# Mutating an antibody Fv against a bacterial acyl carrier protein

The target is an acyl carrier protein from a Gemmatimonadales bacterium, possibly one domain of a longer chain. The antibody's site on it combined the first helix, the stretch of loop and short helix that follows, and part of a helix near the C-terminus.

Target sequence: MGDESRISSRVRQLLAQVLDVPPDSIGPGFSADSTGGWTSLNHLMLVSQLESEFEVVFSNQEIGELTSFTAIIEALGRRLDAGT

Starting Fv: VH: EVQLQESGPSLVKPSQTLSLTCSVTGDSITSDDWSWIRKFPGNKLEYMGYIDFIGETYYHPSLKSRISITRDTSKNQHYLQLSSVTTEDTATYYCANNGGEYWGEGTLVTVSA VL: DIVLTQSPATLSVTPGDSVSLSCRASQSVKKWLHWYQQKSHESPRLLIKYATTLLSGIPSRFSGSGSGTDFTLSINSVETEDFGMYFCQQVASLPKTFGGGTKLEIK

In silico complex, binder last:
């Protein structure tokens, strides 16, 4: 009996861990442009951890678009709703 | 300027459901995360939970079986429901944005037979 | 839950004194700790975010320090408007938790 969709909380935890930022700071405007620690290396690490956590495989195009909290939630929501 | 105001009954009988409304003006509730906090007699503050900008919720584990936080984005309001109240739920209830920058005025809710 | 222990429970001072209020966490919260002031019949007012960041509009006589488990709110030269309750809040782990408060009162 877990939460039906805990996408935002699980993504927030991964972002906080990978980027070493307070979880409390990760809100609607959080993005690579608003955060200095979102480097190319941390981006690849983040994508790898998102794929592992949610058991998905992102396309090369998607990887380039996962640059904000909102974008990540939307991409995961589409995949999890579609059952993939 | 963002402003928050709590509304609802100030007196609730034991075993009933406490229901409060937080009205937000000056910004859209989809632009932030919103939380409920209560202050007991004796100055103890308790973080009850939040509803985030996409509508996902978190609840304090001790309240999880009795609490519901919901929202209506068209009215720019979010709501607290706490079921099966006892006198131990007597407190001043606040809504706030989750970062703590903006708080409502607070509303005292007394649970008494 | 992360327990925050504030000390002293009450601090009696004369305006002009400088004071330090302590907040100790039961486990590390890094710098993810806030300080609030609450005067009688008012809502909490956020003074300091993330241990050391003073919010806009808060007098510079307030400052915060510490990390990990030991945190301090300092008030340099207390003014009469500063009397009231002070709470720390950790925002590192859910549920967020508050300390029990320190009452700053006139001697």
């Amino acid at each position: 009996m877990g939460d039906e969709s805990r996408i935002s909380s699980r993504v927030r935890q991964l972002l906080a861990q990978v980027l070493d930022v307070p979880p409390d700071s990760i809100g609607p405007g959080f993005s690579a442009d608003s955060t200095g620690g979102w480097t190319s290396l941390n981006h690849l690490m983040l994508v790898s951890q998102l794929e592992s956590e949610f058991e998905v495989v992102f396309s090369n195009q998607e990887i380039g678009e996962l640059t904000s909290f909102t974008a990540i939630i939307e991409a995961l929501g589409r995949r999890l709703d579609a059952g993939t | 300027e963002v402003q928050l105001q709590e509304s609802g009954p100030s007196l609730v009988k034991p075993s009933q459901t406490l229901s409060l409304t937080c009205s937000v003006t000056g910004d859209s509730i989809t632009s932030d995360d919103w939380s409920w906090i209560r202050k007991f007699p004796g100055n103890k503050l308790e973080y009850m939970g939040y509803i985030d900008f996409i509508g996902e919720t978190y609840y304090h584990p001790s309240l999880k079986s009795r609490i519901s936080i919901t929202r209506d984005t068209s009215k720019n309001q979010h709501y607290l429901q706490l079921s099966s109240v006892t006198t131990e739920d007597t407190a001043t209830y606040y809504c706030a944005n989750n970062g703590g920058e903006y708080w409502g005025e607070g509303t005292l809710v007394t649970v008494s037979a | 839950d992360i327990v925050l222990t504030q000390s002293p429970a009450t601090l009696s001072v004369t305006p002009g004194d400088s004071v330090s209020l302590s907040c100790r966490a039961s486990q590390s919260v890094k710098k993810w700790l806030h300080w609030y002031q609450q005067k009688s019949h008012e809502s909490p007012r956020l003074l300091i975010k993330y241990a050391t960041t003073l919010l806009s509009g808060i007098p510079s006589r307030f400052s915060g320090s510490g990390s990990g488990t030991d945190f301090t709110l300092s008030i340099n030269s207390v003014e009469t408007e500063d009397f009231g309750m002070y709470f720390c809040q950790q925002v590192a782990s859910l549920p967020k938790t508050f300390g029990g408060g320190t009452k700053l009162e006139i001697k």

HC and LC denote the antibody's heavy and light chains, and numbering runs sequentially along each chain, without an antibody numbering scheme. All structures and effects described here were computed by a model, and none was measured.

At the start, HC Asp33 and Asp52 formed salt bridges with target Arg12, and HC Glu56 hydrogen-bonded around target Ile7 and Ser8. HC Phe53 and Ile54 supplied nonpolar contacts nearby. LC Lys30, Trp32, Tyr50, Val91 and Lys96 lined the target from Asp20 to Asp24. Each design was built on the running best and compared with it.

## HC F53L / LC W32F

Combining HC F53L with LC W32F made the modelled interaction much weaker. HC Phe53, in CDR-H2, had rested on target Gly27, Pro28 and Phe69, while LC Trp32, in CDR-L1, had covered target Val21 and Pro22. With both side chains smaller, the model could not place the antibody reliably. Broad aromatic faces stack well against proline rings, so either loss could have mattered.

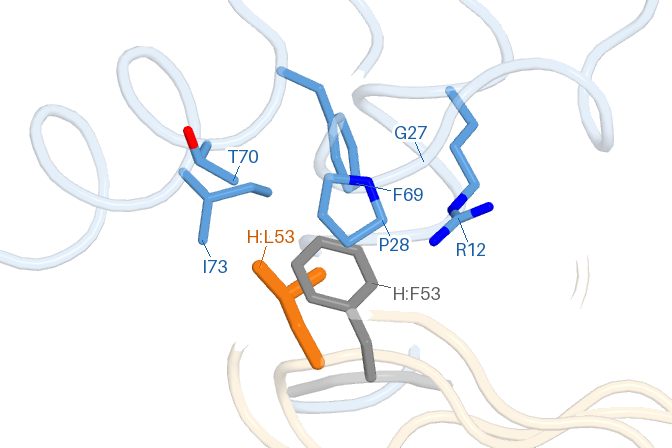
HC F53L near target Gly27, Pro28 and Phe69, with the old side chain gray, the new one orange and target residues blue. Each close-up shows one of several predicted models, with close polar atoms joined by dashes; the text follows the consensus of the predictions, so the two can differ.

## HC F53I

HC F53I alone also left the modelled interaction far weaker, again without a dependable binding pose. Isoleucine is hydrophobic, but it is shorter than phenylalanine and branches near the backbone. The target's Gly27, Pro28 and Phe69 patch therefore seemed to need a flat ring as well as nonpolar surface.

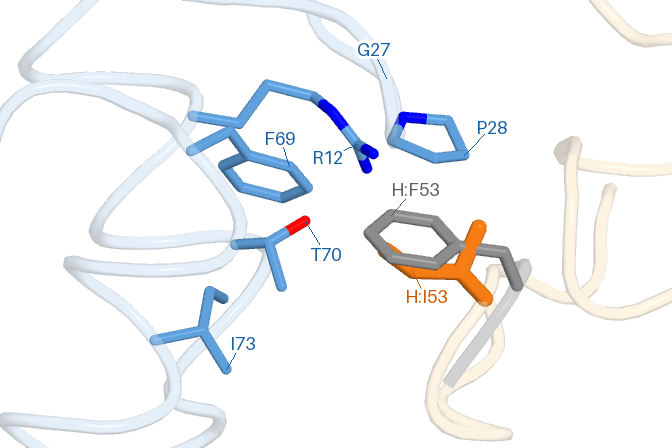
HC F53I with target Gly27, Pro28 and Phe69.

## HC S31G

With HC S31G, the modelled interaction was essentially unchanged. This CDR-H1 position only grazed target Pro28, whether it held serine or glycine, so the hydroxyl apparently contributed little. The mutation was not kept at this stage.

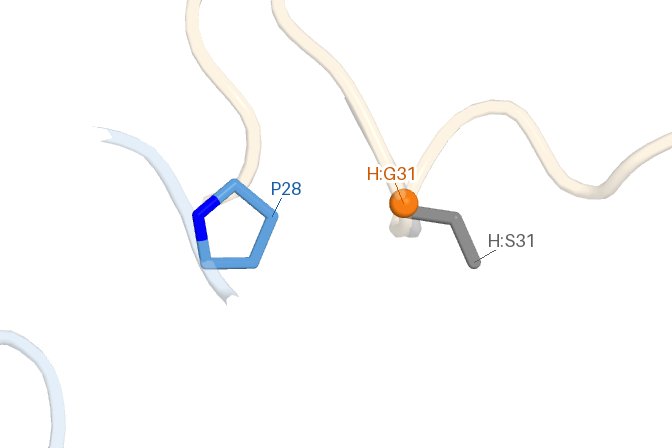
HC S31G beside target Pro28.

## HC D33I

The modelled interaction weakened with HC D33I. The salt bridge from this CDR-H1 aspartate to target Arg12 gave way to simple packing against the arginine. New hydrogen bonds, from HC Tyr50 to target Arg12 and from HC Asn98 to target Asp24, evidently did not make up for the lost charge pair.

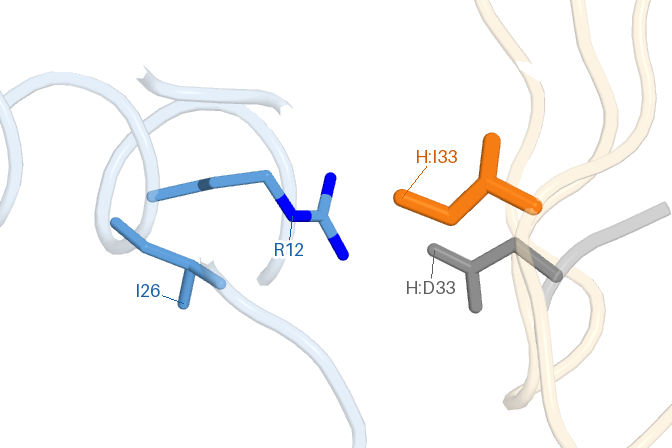
HC D33I with target Arg12 and Ile26.

## HC D33S

HC D33S likewise gave a weaker modelled interaction. Serine made no lasting contact with the target, although HC Phe53 gained packing on target Thr70. Since both a nonpolar and a small polar replacement fell short, the carboxylate was probably what suited Arg12.

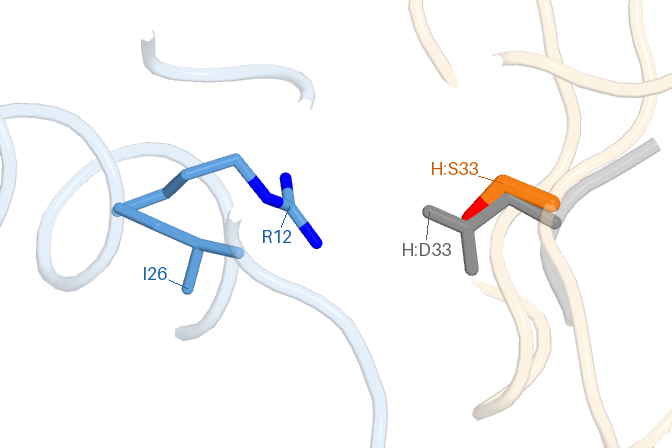
HC D33S with target Arg12 and Ile26.

## HC Y50N/Y58F

The pair HC Y50N/Y58F left the modelled interaction about where it was, and was not retained. In CDR-H2, Tyr50 had brushed target Arg12, and asparagine lost that touch. Phe58 lightly met target Arg6, where tyrosine had made no stable contact. Both positions looked peripheral in this background.

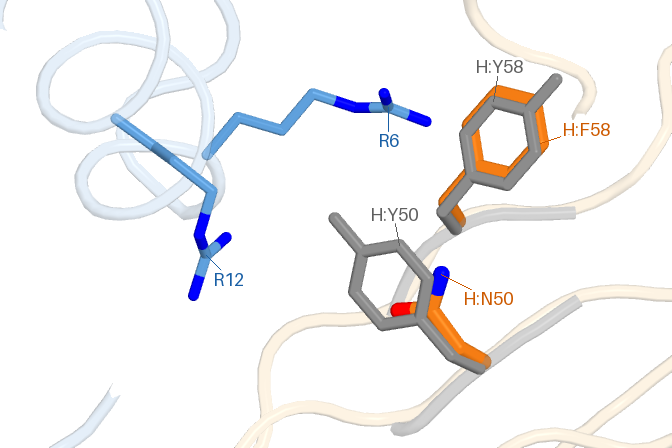
HC Y50N/Y58F with target Arg6 and Arg12.

## LC V91S/A92F

LC V91S/A92F sharply weakened the modelled interaction. In CDR-L3, Val91 had lain against target Asp24 and Ala92 had just reached target Pro23, but the mutant had no trustworthy pose. Serine may have given up useful packing, or phenylalanine may have crowded the site. This design could not separate the two.

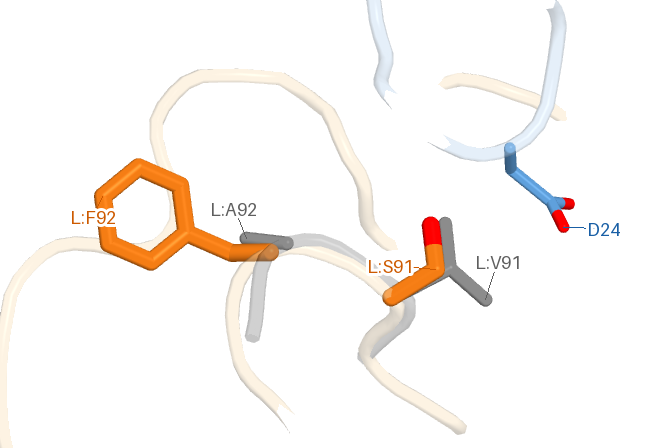
LC V91S/A92F laid onto the earlier design's pose, with target Asp24.

## LC K96S

LC K96S made little difference to the modelled interaction and was set aside. The CDR-L3 lysine had packed against target Asp24 and formed a salt bridge with it, and serine did neither. However, LC His34 picked up a hydrogen bond to Asp24, which may have compensated. A salt bridge in a structure is not necessarily indispensable.

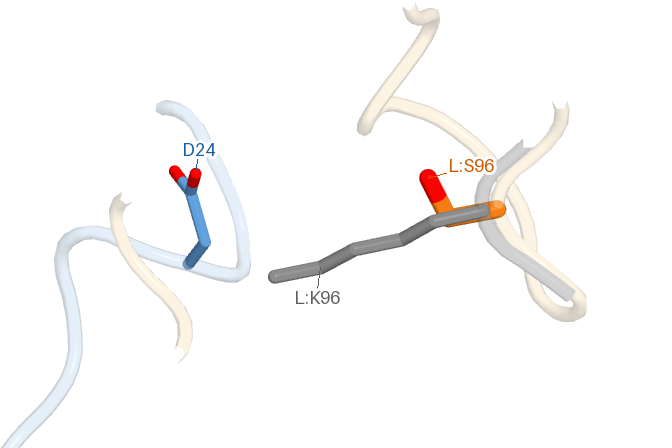
LC K96S beside target Asp24.

## HC G99K

HC G99K strengthened the modelled interaction and gave a new running best. Glycine at this CDR-H3 position had no steady contact with the target, whereas lysine reached the edge of target Asp24 and Ser25. HC Tyr50 also gained a hydrogen bond to target Arg12, and LC Tyr50 settled against Asp24. A positive charge plausibly suited this acidic stretch, though the lysine formed no salt bridge.

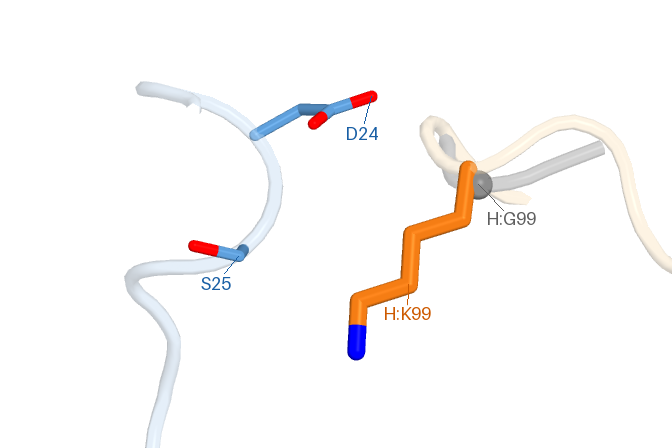
HC G99K with target Asp24 and Ser25.

## HC D52Y

The modelled interaction became much weaker with HC D52Y. This CDR-H2 aspartate had both hydrogen-bonded to target Ser8 and paired with target Arg12. Tyrosine merely packed on the arginine, and the hydrogen bond from HC Tyr50 to Arg12 disappeared too. A bulky neutral ring probably disrupted the polar network around that charge.

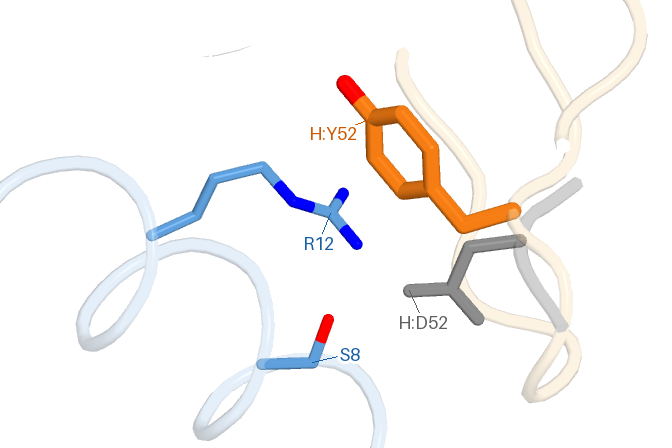
HC D52Y with target Ser8 and Arg12.

## HC D33I, revisited

Applied to the Lys99 background, HC D33I weakened the modelled interaction greatly. Isoleucine gave up the salt bridge and only skimmed target Arg12 and Ile26, while HC Ile54 lost its packing on target Ile73. HC Glu56 added hydrogen bonds to target Arg6 and Ser9, but these apparently could not replace the charge pair.

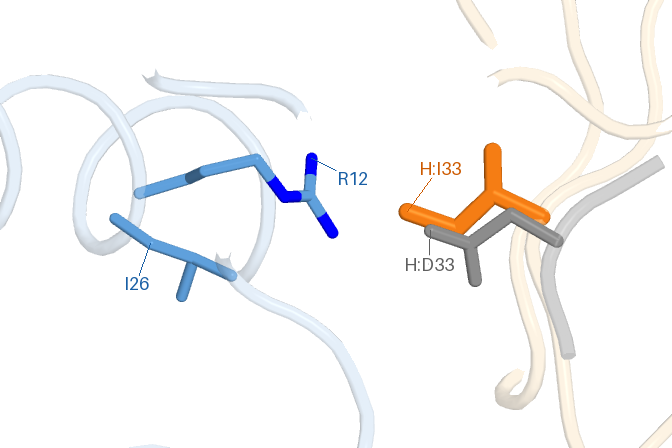
HC D33I with target Arg12 and Ile26.

## HC S31G/I54V

Together, HC S31G/I54V produced a stronger modelled interaction, and both were carried forward. Gly31 grazed target Pro28 as serine had. In CDR-H2, Ile54 had packed on target Ser8 and Ile73, whereas the shorter valine only brushed Ser8. HC Glu56 gained hydrogen bonds to the backbone of target Arg6 and Ser9, perhaps because the loop could sit closer. The earlier neutral result for S31G hints at a role for valine, but I54V was never tested alone.

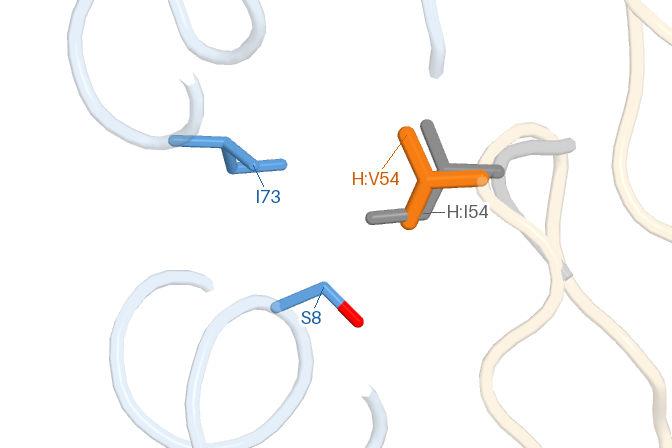
HC I54V with target Ser8 and Ile73.

## LC L55E

After LC L55E, the modelled interaction held roughly level, so leucine stayed. Neither side chain at this CDR-L2 position engaged the target. Elsewhere, HC Phe53 lost contact with target Gly27, and HC Glu56 with target Ser5 and the Arg6 backbone, at no evident cost.

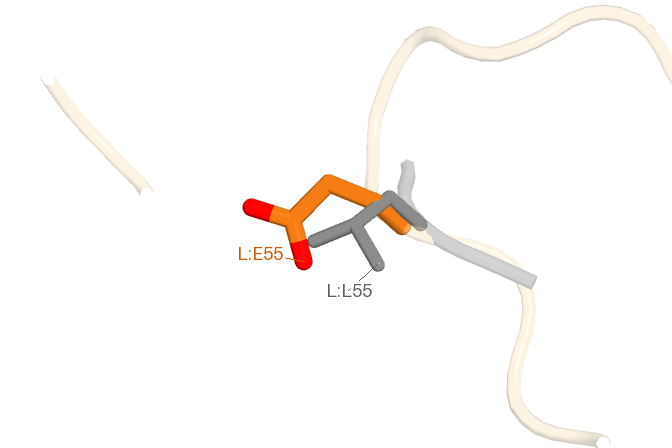
LC L55E, with no target residue close enough to be drawn.

## LC K31S

The modelled interaction grew stronger with LC K31S, which joined the running best. Neither lysine nor serine at this CDR-L1 position held a contact with the target, so direct contacts do not explain the gain. The neighbouring LC Trp32 extended its packing to target Asp20 and Pro23, while HC Glu56 lost contact with target Ser5 and the Arg6 backbone. A smaller neighbour may have let the tryptophan settle more fully.

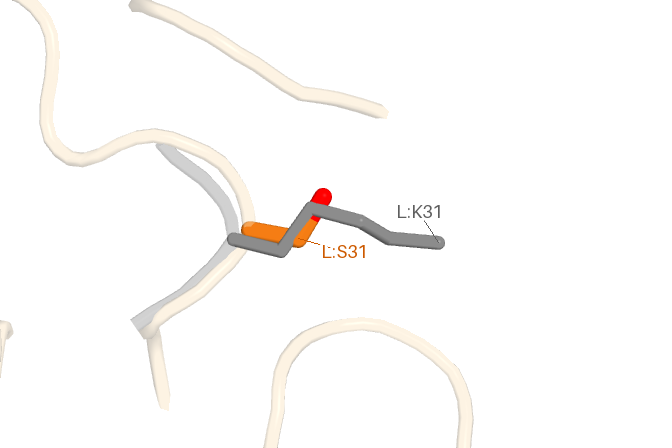
LC K31S, with no target residue near enough to appear.

## HC D33Q/Y50W

HC D33Q/Y50W left the modelled interaction far weaker. Glutamine reduced the salt bridge with target Arg12 to a hydrogen bond, and tryptophan lost the tyrosine's hydrogen bond to the same residue. LC Lys96 also lost its salt bridge to target Asp24, although LC His34 gained a hydrogen bond there. The result fitted a need for charge at HC position 33, but the larger ring may have shared the blame.

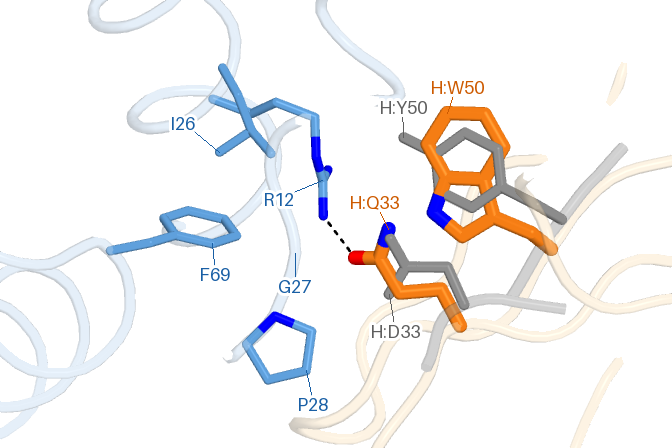
HC D33Q/Y50W with target Arg12, Ile26 and Phe69.

## HC F53I/V54S

A much weaker modelled interaction followed HC F53I/V54S. Phe53 had by now spanned target Gly27, Pro28, Phe69 and Ile73, and isoleucine kept only Pro28 and Phe69. Ser54 lightly touched target Ser8 and Ile73. Given the earlier result for F53I alone, loss of the ring was the likelier cause, though serine's share was unknown.

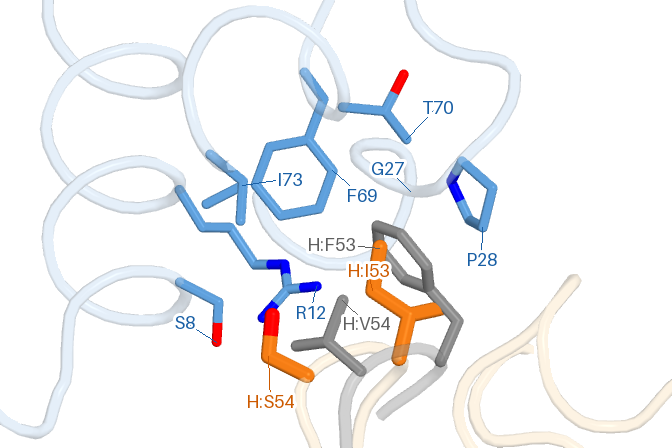
HC F53I/V54S with target Ser8, Gly27, Pro28, Phe69 and Ile73.

## LC V91P

LC V91P had no clear effect on the modelled interaction and was not adopted. Proline packed on target Asp24 as valine had, and LC His34 gained a hydrogen bond to that aspartate. Either compact nonpolar side chain seemed adequate here.

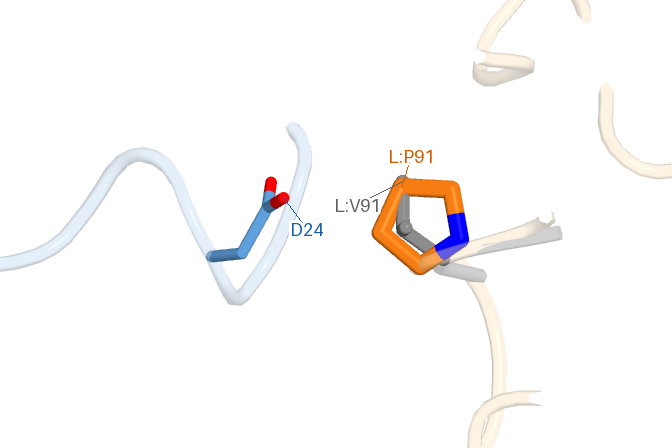
LC V91P beside target Asp24.

## HC D52S

With HC D52S, the modelled interaction got weaker. Serine remained near target Ser8 and Arg12 but lost both the hydrogen bond and the salt bridge. It cost less than tyrosine had in an earlier background, suggesting that losing the charge hurt and that added bulk hurt further.

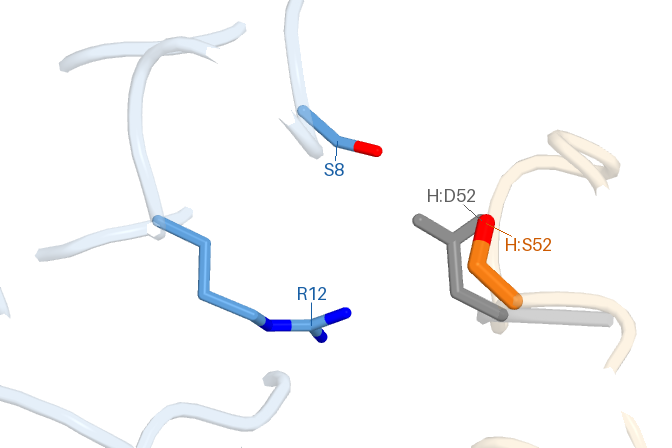
HC D52S with target Ser8 and Arg12.

## The final design

The best design overall carried HC S31G/I54V/G99K and LC K31S. Its modelled interaction was much stronger than that of the starting Fv, and its interface was predicted with confidence.

Final Fv: VH: EVQLQESGPSLVKPSQTLSLTCSVTGDSITGDDWSWIRKFPGNKLEYMGYIDFVGETYYHPSLKSRISITRDTSKNQHYLQLSSVTTEDTATYYCANNKGEYWGEGTLVTVSA VL: DIVLTQSPATLSVTPGDSVSLSCRASQSVKSWLHWYQQKSHESPRLLIKYATTLLSGIPSRFSGSGSGTDFTLSINSVETEDFGMYFCQQVASLPKTFGGGTKLEIK

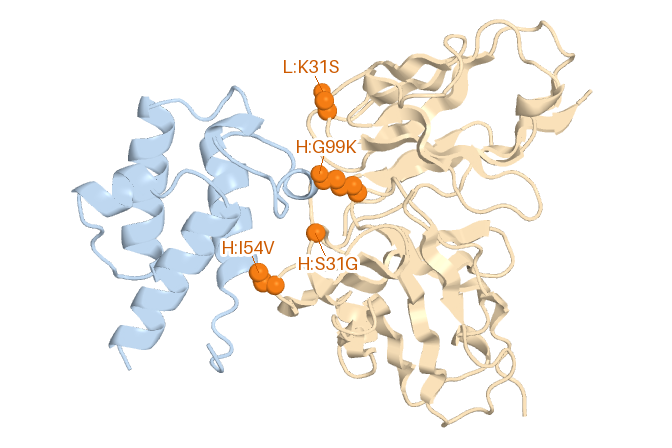
The final complex, with the target pale blue, the antibody pale orange and side chains that differ from the start as orange spheres.

## What this target wants from a binder

The predictions favored aspartates at HC 33 and 52 to pair with target Arg12, and phenylalanine at HC 53 to cover target Gly27, Pro28, Phe69 and Ile73. HC Glu56 hydrogen-bonded along target Ile7 to Ser9, and LC Lys30 paired with target Asp20, but neither was varied. LC Trp32 covered target Asp20 to Pro23, although it was only ever changed alongside another mutation.

Around target Asp24 and Ser25, the model preferred lysine to glycine at HC 99, accepted valine or proline at LC 91, and tolerated serine in place of LC Lys96. At the margins, it favored smaller residues: serine at LC 31, and HC Gly31 together with Val54.

The predictions argued against neutralizing either aspartate facing Arg12, adding bulk at HC 52, replacing the HC Phe53 ring with an aliphatic side chain, or combining serine and phenylalanine at LC 91 and 92.